# Side-chain swaps in a minibinder for a Streptomyces DUF4097 protein

The target, from a Streptomyces DUF4097 family beta strand repeat-containing protein: MNVEVLVPRTVAVDLRTSGGDVTETFTVTPDRAEGRTSGGDVKIHVPRDSYAVEASTSGGTRKVKVPTDDRSPHRITAHTQGGDVTVAS

The starting binder, 76 residues long: DRIRRLKLEFGEKVEKLNKEMWEEIKKKGKEDEIVQEFLRKVNDLVLEYEEKIGIGIPPTIISDDKSLDEWIIFKN

Predicted complex (target, then binder):
């Protein structure tokens, strides 16, 4: 079961599941993108920019494919236990 | 069966919330608070139905500046 929802530009998206994958896609650079799950993957797609990224997984692969800058006002947080985390543009 | 019914029920509730969000935006204009309230309600539904069904529900949220038109895509 999948659910896809289009929303207008928003400054932040914060999604959490227990087992489902979390996917967030931004066509305009957000101030904050946060995705969390326990059993699934977290995938956050953002425009090209520099981001302050906190990404971690216990059981999977961490892929951060965007320029990072801890002082960036654009913050990305991606966490899971059992799956992969991906932050890309 | 029970799982199929719960999946359909979840989809109907998300569709209703989405329509209400777009209608409110049409009335009041784009307000980030309106979008934030919708997102919170959808996430609450995801967590509720993951518990009821016992399987993961993968939400995909697309935040797009160029789309003011209403649409929802449900699969399965």
């Amino acid at each position: 079961m999948n659910v896809e929802v289009l929303v207008p530009r928003t400054v932040a998206v914060d999604l959490r599941t227990s087992g489902g994958d979390v996917t967030e896609t931004f066509t305009v650079t957000p101030d904050r993108a946060e995705g969390r799950t326990s059993g699934g993957d977290v995938k956050i797609h953002v425009p090209r920019d520099s981001y302050a990224v906190e990404a971690s997984t216990s059981g999977g692969t961490r892929k951060v494919k965007v320029p990072t800058d801890d002082r960036s006002p654009h913050r990305i947080t991606a966490h899971t236990q059992g799956g992969d985390v991906t932050v890309a543009s | 069966d029970r799982i199929r019914r719960l999946k359909l029920e979840f989809g109907e509730k998300v569709e209703k919330l989405n329509k209400e969000m777009w209608e409110e935006i049409k009335k009041k204009g784009k307000e980030d608070e309106i979008v934030q309230e919708f997102l919170r309600k959808v996430n609450d539904l995801v967590l509720e139905y993951e518990e009821k069904i016992g399987i993961g529900i993968p939400p995909t949220i697309i935040s797009d500046d160029k789309s003011l038109d209403e649409w929802i895509i449900f699969k399965n």

The site spans the target's N-terminal strands and loops, roughly M1 to V28. In the starting model, the binder's first strand lies between two target strands, pairing with V3 to R9 on one side and T23 to T27 on the other. Two binder helices cover the neighbouring side chains, and a second binder strand lies alongside.

Every structure here is a prediction, and every binding outcome is computed from those structures rather than measured. Each variant is compared with the template, meaning the best design so far. All swaps are in the binder.

## I to V at position 57

Q: The binder's loop residue I57 packs against target M1. What happens with valine, one carbon smaller?

A: The swap is predicted to diminish binding. V57 makes no steady contact, and binder K7 and P58 also lose M1. Valine may be too short to hold the target's N-terminus.

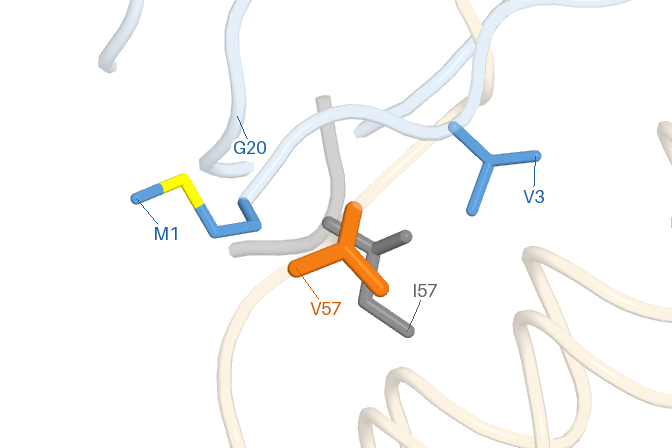
I to V at position 57 near target M1, V3 and G20, with the old side chain gray, the new one orange and target residues blue. These views use one predicted model apiece and draw its polar contacts as dashes; the discussion ignores those that don't recur across predictions.

## D to Q at position 65

Q: Binder D65, in a loop, packs on target R9 and V28 and forms a salt bridge with R9. How does glutamine fare?

A: This variant is a far poorer predicted binder. Q65 keeps only V28. Neutral glutamine cannot form the salt bridge, which probably helps anchor this loop.

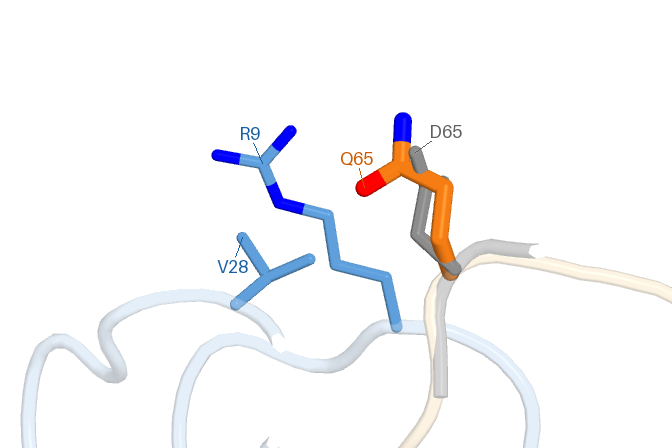
D to Q at position 65, with target R9 and V28.

## F to L at position 10, Q to Y at 36, D to P at 64, I to M at 72

Q: Binder F10 packs on target M1 and V3, Q36 hydrogen-bonds to T10 and A12, D64 bonds to V7, R9 and T27, and I72 grazes E4. What if all four change?

A: Predicted binding diminishes sharply, and the model cannot place the binder reliably. Proline lacks the backbone NH used in strand pairing, so P64 is a suspect, though no swap is isolated.

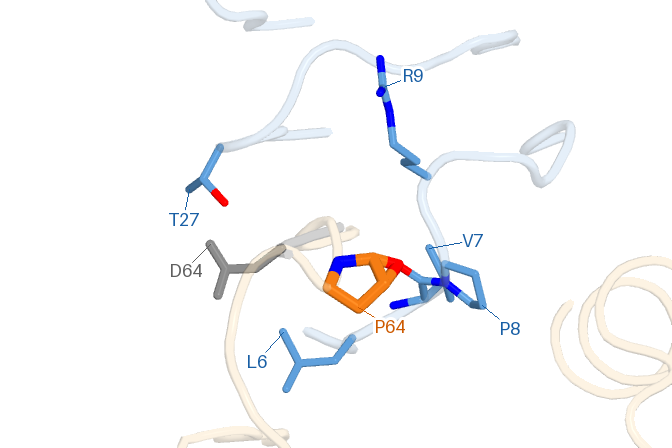
D to P at position 64, with target V7, R9 and T27.

## I to V at position 61

Q: Binder I61, in the first strand, packs on target V5, V13 and L15 and pairs with T23 and T25. What does valine do here?

A: It is predicted to boost binding, and this variant becomes the template. V61 keeps the same partners, while binder L68 replaces S67 against target L6. The contacts hardly explain the gain; perhaps a smaller branched side chain fits this hydrophobic spot more easily.

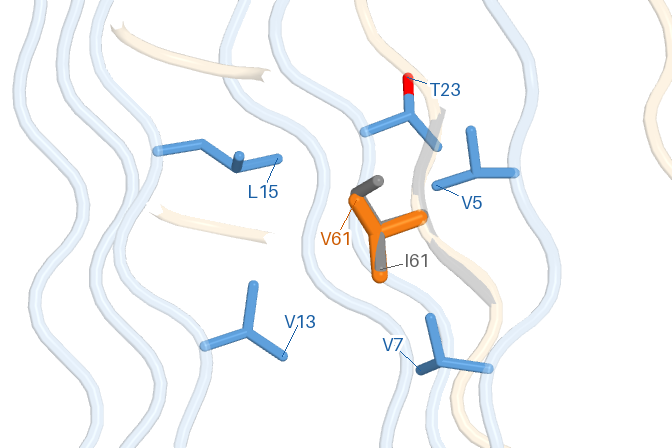
I to V at position 61, with target V5, V13 and L15.

## I to N at position 72

Q: In the new template, binder I72 on the second strand packs against target V5. What follows from asparagine?

A: The result is a much poorer predicted binder. N72 has no steady contact, and the binder's helices lose packing on target P8, T10 and L15. A polar amide probably suits valine's hydrophobic surface badly.

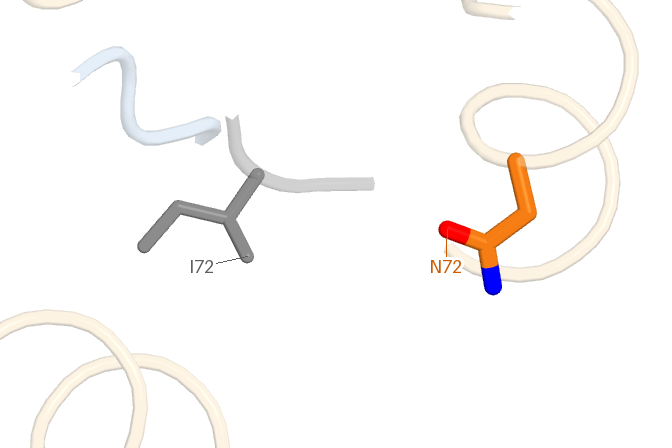
I to N at position 72, with the old binder laid onto the new pose.

## T to N at position 60

Q: Binder T60 pairs with the backbone of target V3 and V5 and packs on E4 and T23. How does asparagine compare?

A: It is predicted to diminish binding. N60 keeps those contacts and adds a hydrogen bond to E4, but binder P58 loses target N2 and V3. Threonine's beta branching favors strands, which may matter more than the extra bond.

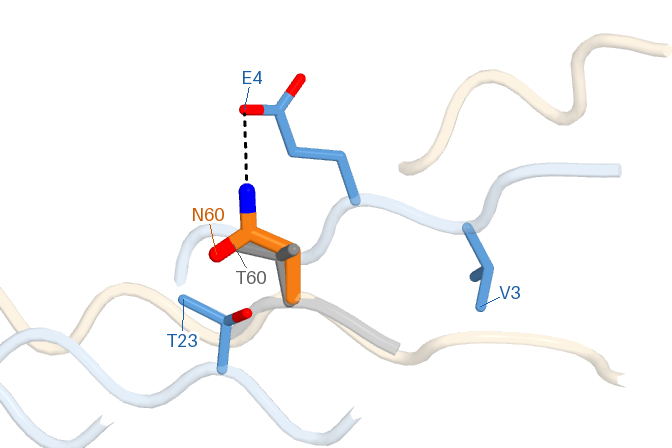
T to N at position 60, with target V3, E4 and T23.

## Q to W at position 36, E to Q at 50, P to Y at 59, V to K at 61

Q: Binder Q36 bonds to target T10 and A12, and E50 to the backbone of S18 through G20. P59 packs on L15 and T17, and V61 on V5, V13 and L15. What do these swaps do together?

A: They are predicted to diminish binding greatly, leaving no trustworthy placement. Lysine's charge among hydrophobic residues is a plausible cause, but the other swaps may contribute.

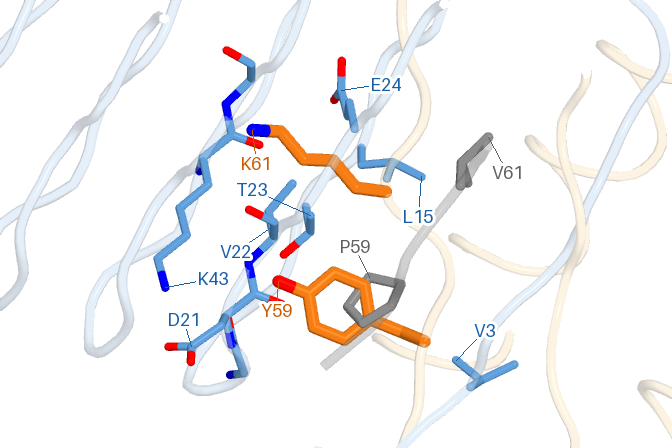
V to K at position 61 and P to Y at 59, laid onto the earlier pose, with target L15, V22 and T23.

## E to L at position 70

Q: Binder E70, on the second strand, has no steady target contact. What does leucine bring?

A: It makes a far poorer predicted binder. The pose shifts: L70 packs on target L15 and T17 and pairs with D21 and T23, while contacts with M1, P8 and T10 are lost. On this template, leucine seems to encourage a less favorable arrangement.

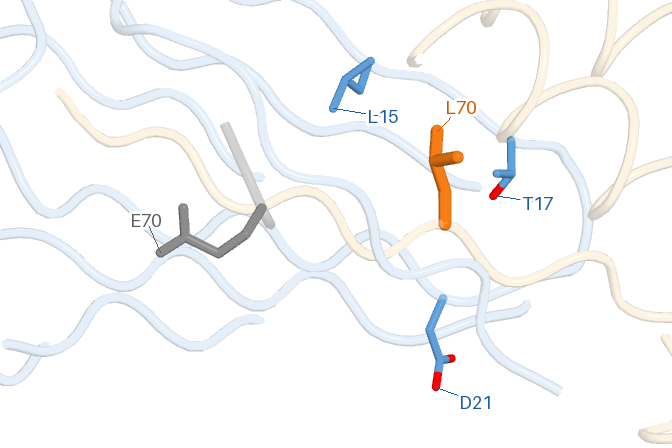
E to L at position 70, with the old binder laid onto the new pose, beside target L15, T17 and D21.

## F to S at position 10

Q: Binder F10, on the first helix, covers target M1 and V3. What happens with serine?

A: Predicted binding diminishes. S10 holds neither residue, and binder I57 moves from M1 to V3. Small, polar serine presumably cannot replace the ring's hydrophobic cover.

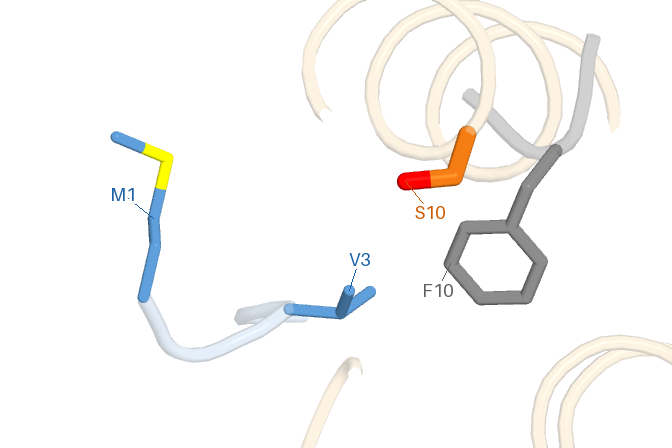
F to S at position 10, with target M1 and V3.

## I to L at position 62

Q: Binder I62 packs on target E4 and L6 and pairs with V5 and V7. What about its isomer, leucine?

A: Predicted binding is about unchanged, and the template stays. L62 keeps the pairing and L6, trading E4 for T25. Either hydrophobic shape apparently serves.

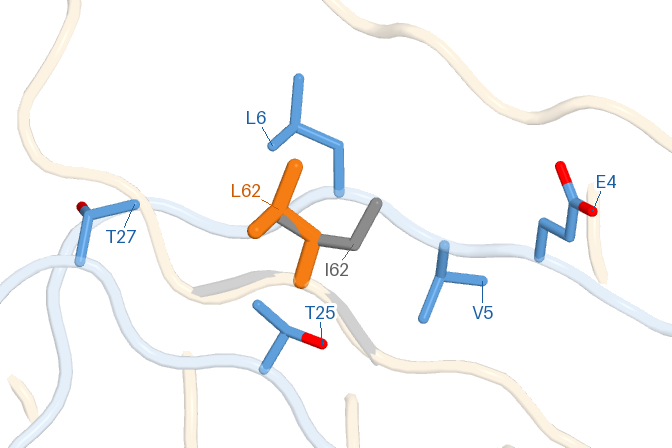
I to L at position 62, with target E4, L6 and T25.

## D to L at position 32

Q: Binder D32, on the second helix, packs on target T10 and hydrogen-bonds to it and to the V11 backbone. How does leucine fare?

A: This variant is a poorer predicted binder. L32 merely packs on V11. Its side chain cannot accept hydrogen bonds, which likely accounts for the decline.

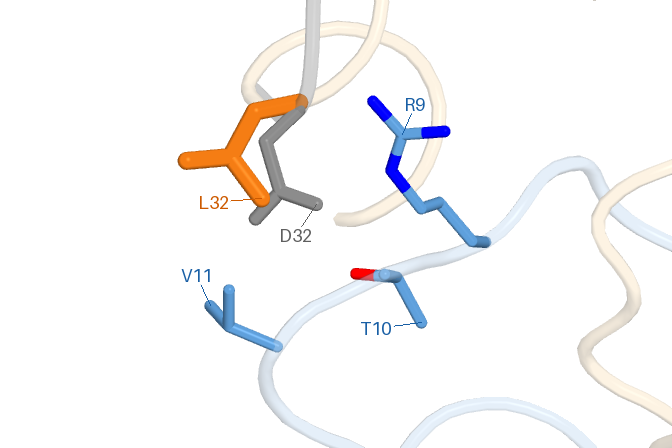
D to L at position 32, with target T10 and V11.

## L to V at position 39, V to I at 46, I to M at 62, N to H at 76

Q: Binder I62 packs on target E4 and L6. The others touch only lightly: L39 near V5 and V13, V46 near V3 and T17, and N76 near M1 and N2. What is the combined effect?

A: A steep predicted loss of binding, with no dependable docked position. The swaps are chemically mild, and the contacts do not explain the result.

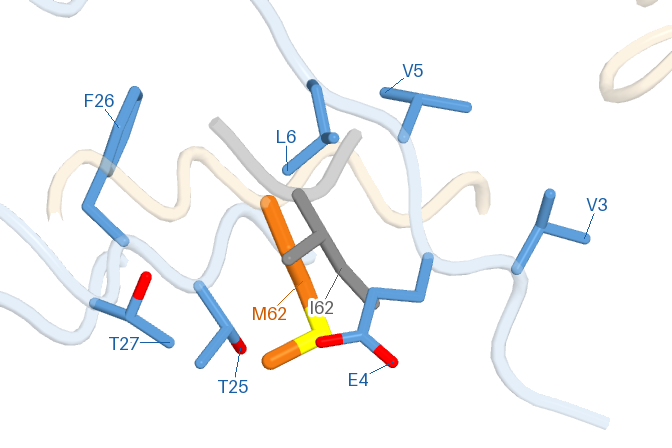
I to M at position 62, with target E4, L6 and T25.

## V to Q at position 35, L to Q at 39, E to M at 50, D to W at 64

Q: Binder V35 packs on target V7, P8 and T10, and L39 lightly touches that region. E50 bonds to the S18 to G20 loop, and D64 to V7, R9 and T27. How does this set do?

A: It is predicted to diminish binding severely, and the complex is too uncertain to read. Two hydrophobic residues turn polar and two carboxylates disappear, so the blame cannot be assigned.

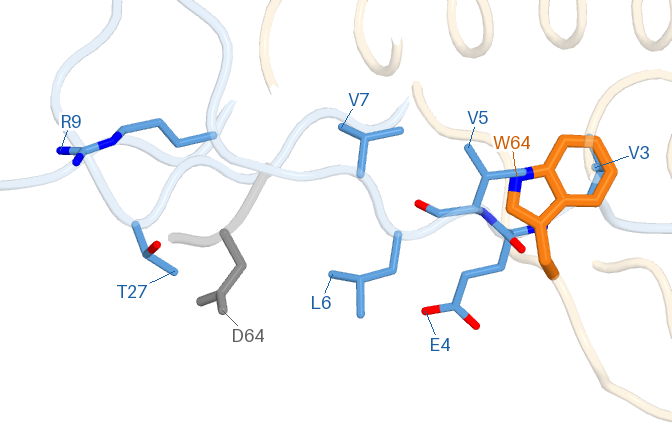
D to W at position 64, laid onto the earlier pose, with target V7, R9 and T27.

## S to Q at position 63, S to G at 67, D to Y at 69, E to L at 70

Q: Binder S63 bonds to target T10, T25 and T27 and packs on F26. On the second strand, S67, D69 and E70 make no steady contact. What happens when all four change?

A: The variant is a better predicted binder and becomes the template. Q63 keeps most of serine's contacts and adds target R9, G67 brushes L6 through R9, Y69 packs on L6, and L70 packs and pairs with V5.

The second strand now takes over pairing with target V3 to V7, while the first stays with T23 to T27. Using both strands may explain the gain. No single swap earns the credit, and since L70 alone sharply diminishes predicted binding, its effect appears to depend on its companions.

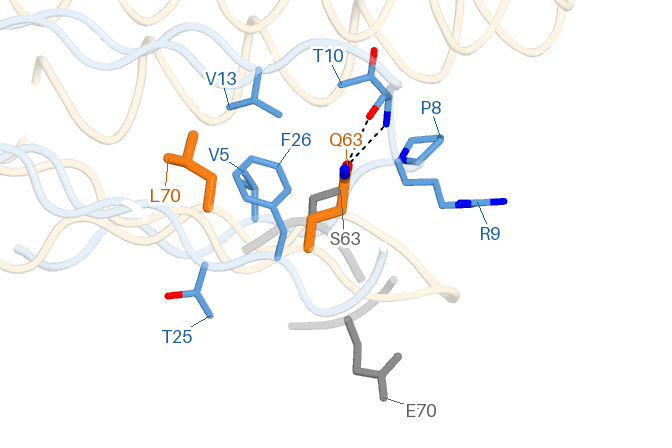
S to Q at position 63 and E to L at 70, with target V5, R9, T10 and F26.

## E to A at position 15, E to Y at 31, D to L at 32, E to S at 50

Q: Binder E15 has no steady contact, and E31 packs on target P8. D32 bonds to T10 and V11, and E50 to S18, G19 and G20. What comes of replacing these acids?

A: A much poorer predicted binder. A15 remains without contact and Y31 keeps P8, but L32 only grazes T10, and S50 only grazes T17 and S18. Lost hydrogen bonds at both loops are a likely cause, though only the swap at 32 has been tested alone.

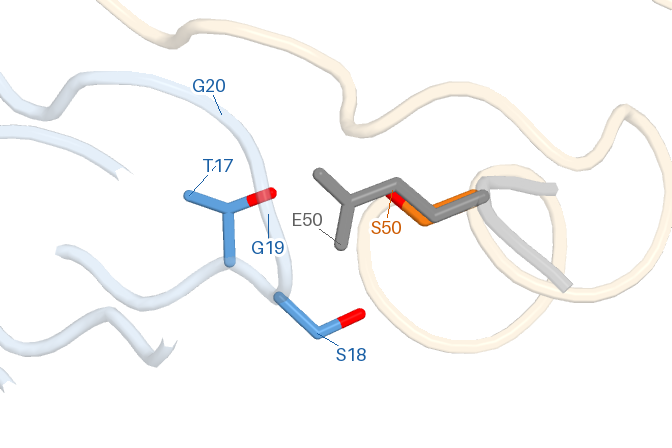
E to S at position 50, with target T17, S18, G19 and G20.

## W to K at position 71

Q: Binder W71, on the second strand, packs against target E4. What does lysine do?

A: Predicted binding stays about level, so the template is kept. K71 also packs on E4, with no salt bridge appearing. The aromatic ring seems dispensable.

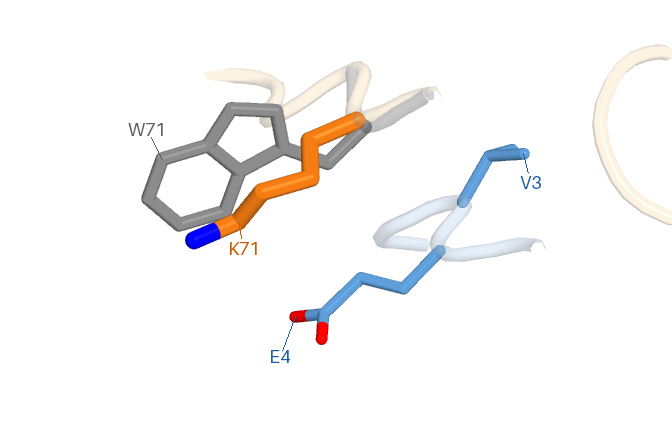
W to K at position 71, with target V3 and E4.

## The resulting design

The best design carries I to V at position 61, S to Q at 63, S to G at 67, D to Y at 69 and E to L at 70. It is a better predicted binder than the start, with a confidently modelled interface.

Its sequence: DRIRRLKLEFGEKVEKLNKEMWEEIKKKGKEDEIVQEFLRKVNDLVLEYEEKIGIGIPPTVIQDDKGLYLWIIFKN

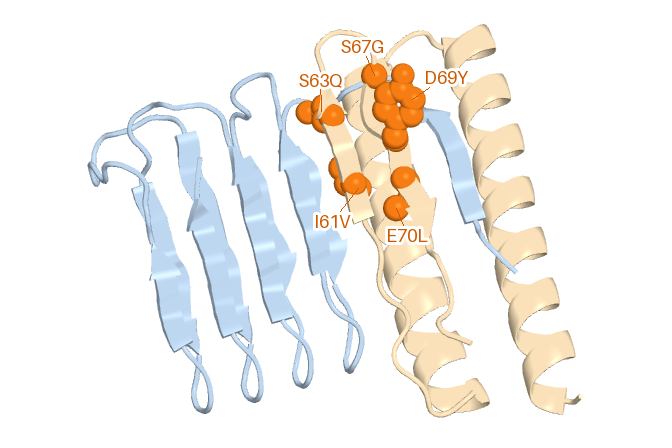
The whole final complex, with the target pale blue, the binder pale orange and side chains that differ from the start as orange spheres.

## What this target wants

The predictions favor backbone pairing along two target strands. Binder P59, V61 and Q63 pair with target T23, T25 and T27, while binder L68, L70 and I72 pair with target V7, V5 and V3.

Around this pairing, they favor hydrophobic side chains: a compact valine at binder position 61 against target L15, a large residue at 10 over V3, and a nonpolar one at 72. Y69 and L70 are supported only together with Q63 and G67.

At the target's loops, the models favor hydrogen-bond acceptors: binder D32 for T10 and V11 and, on less direct evidence, E50 for S18 to G20. In the earlier arrangement, they also prefer binder I57, T60 and the D65 salt bridge to target R9. Binder positions 62 and 71 each tolerate the one swap tried alone.

The predictions argue against shrinking or polarizing the contacts at binder positions 10, 57 and 72, removing the acids at 32 and 65, and introducing leucine at 70 by itself. Proline in a pairing strand and charge at 61 also look risky, although both are tested only alongside other swaps.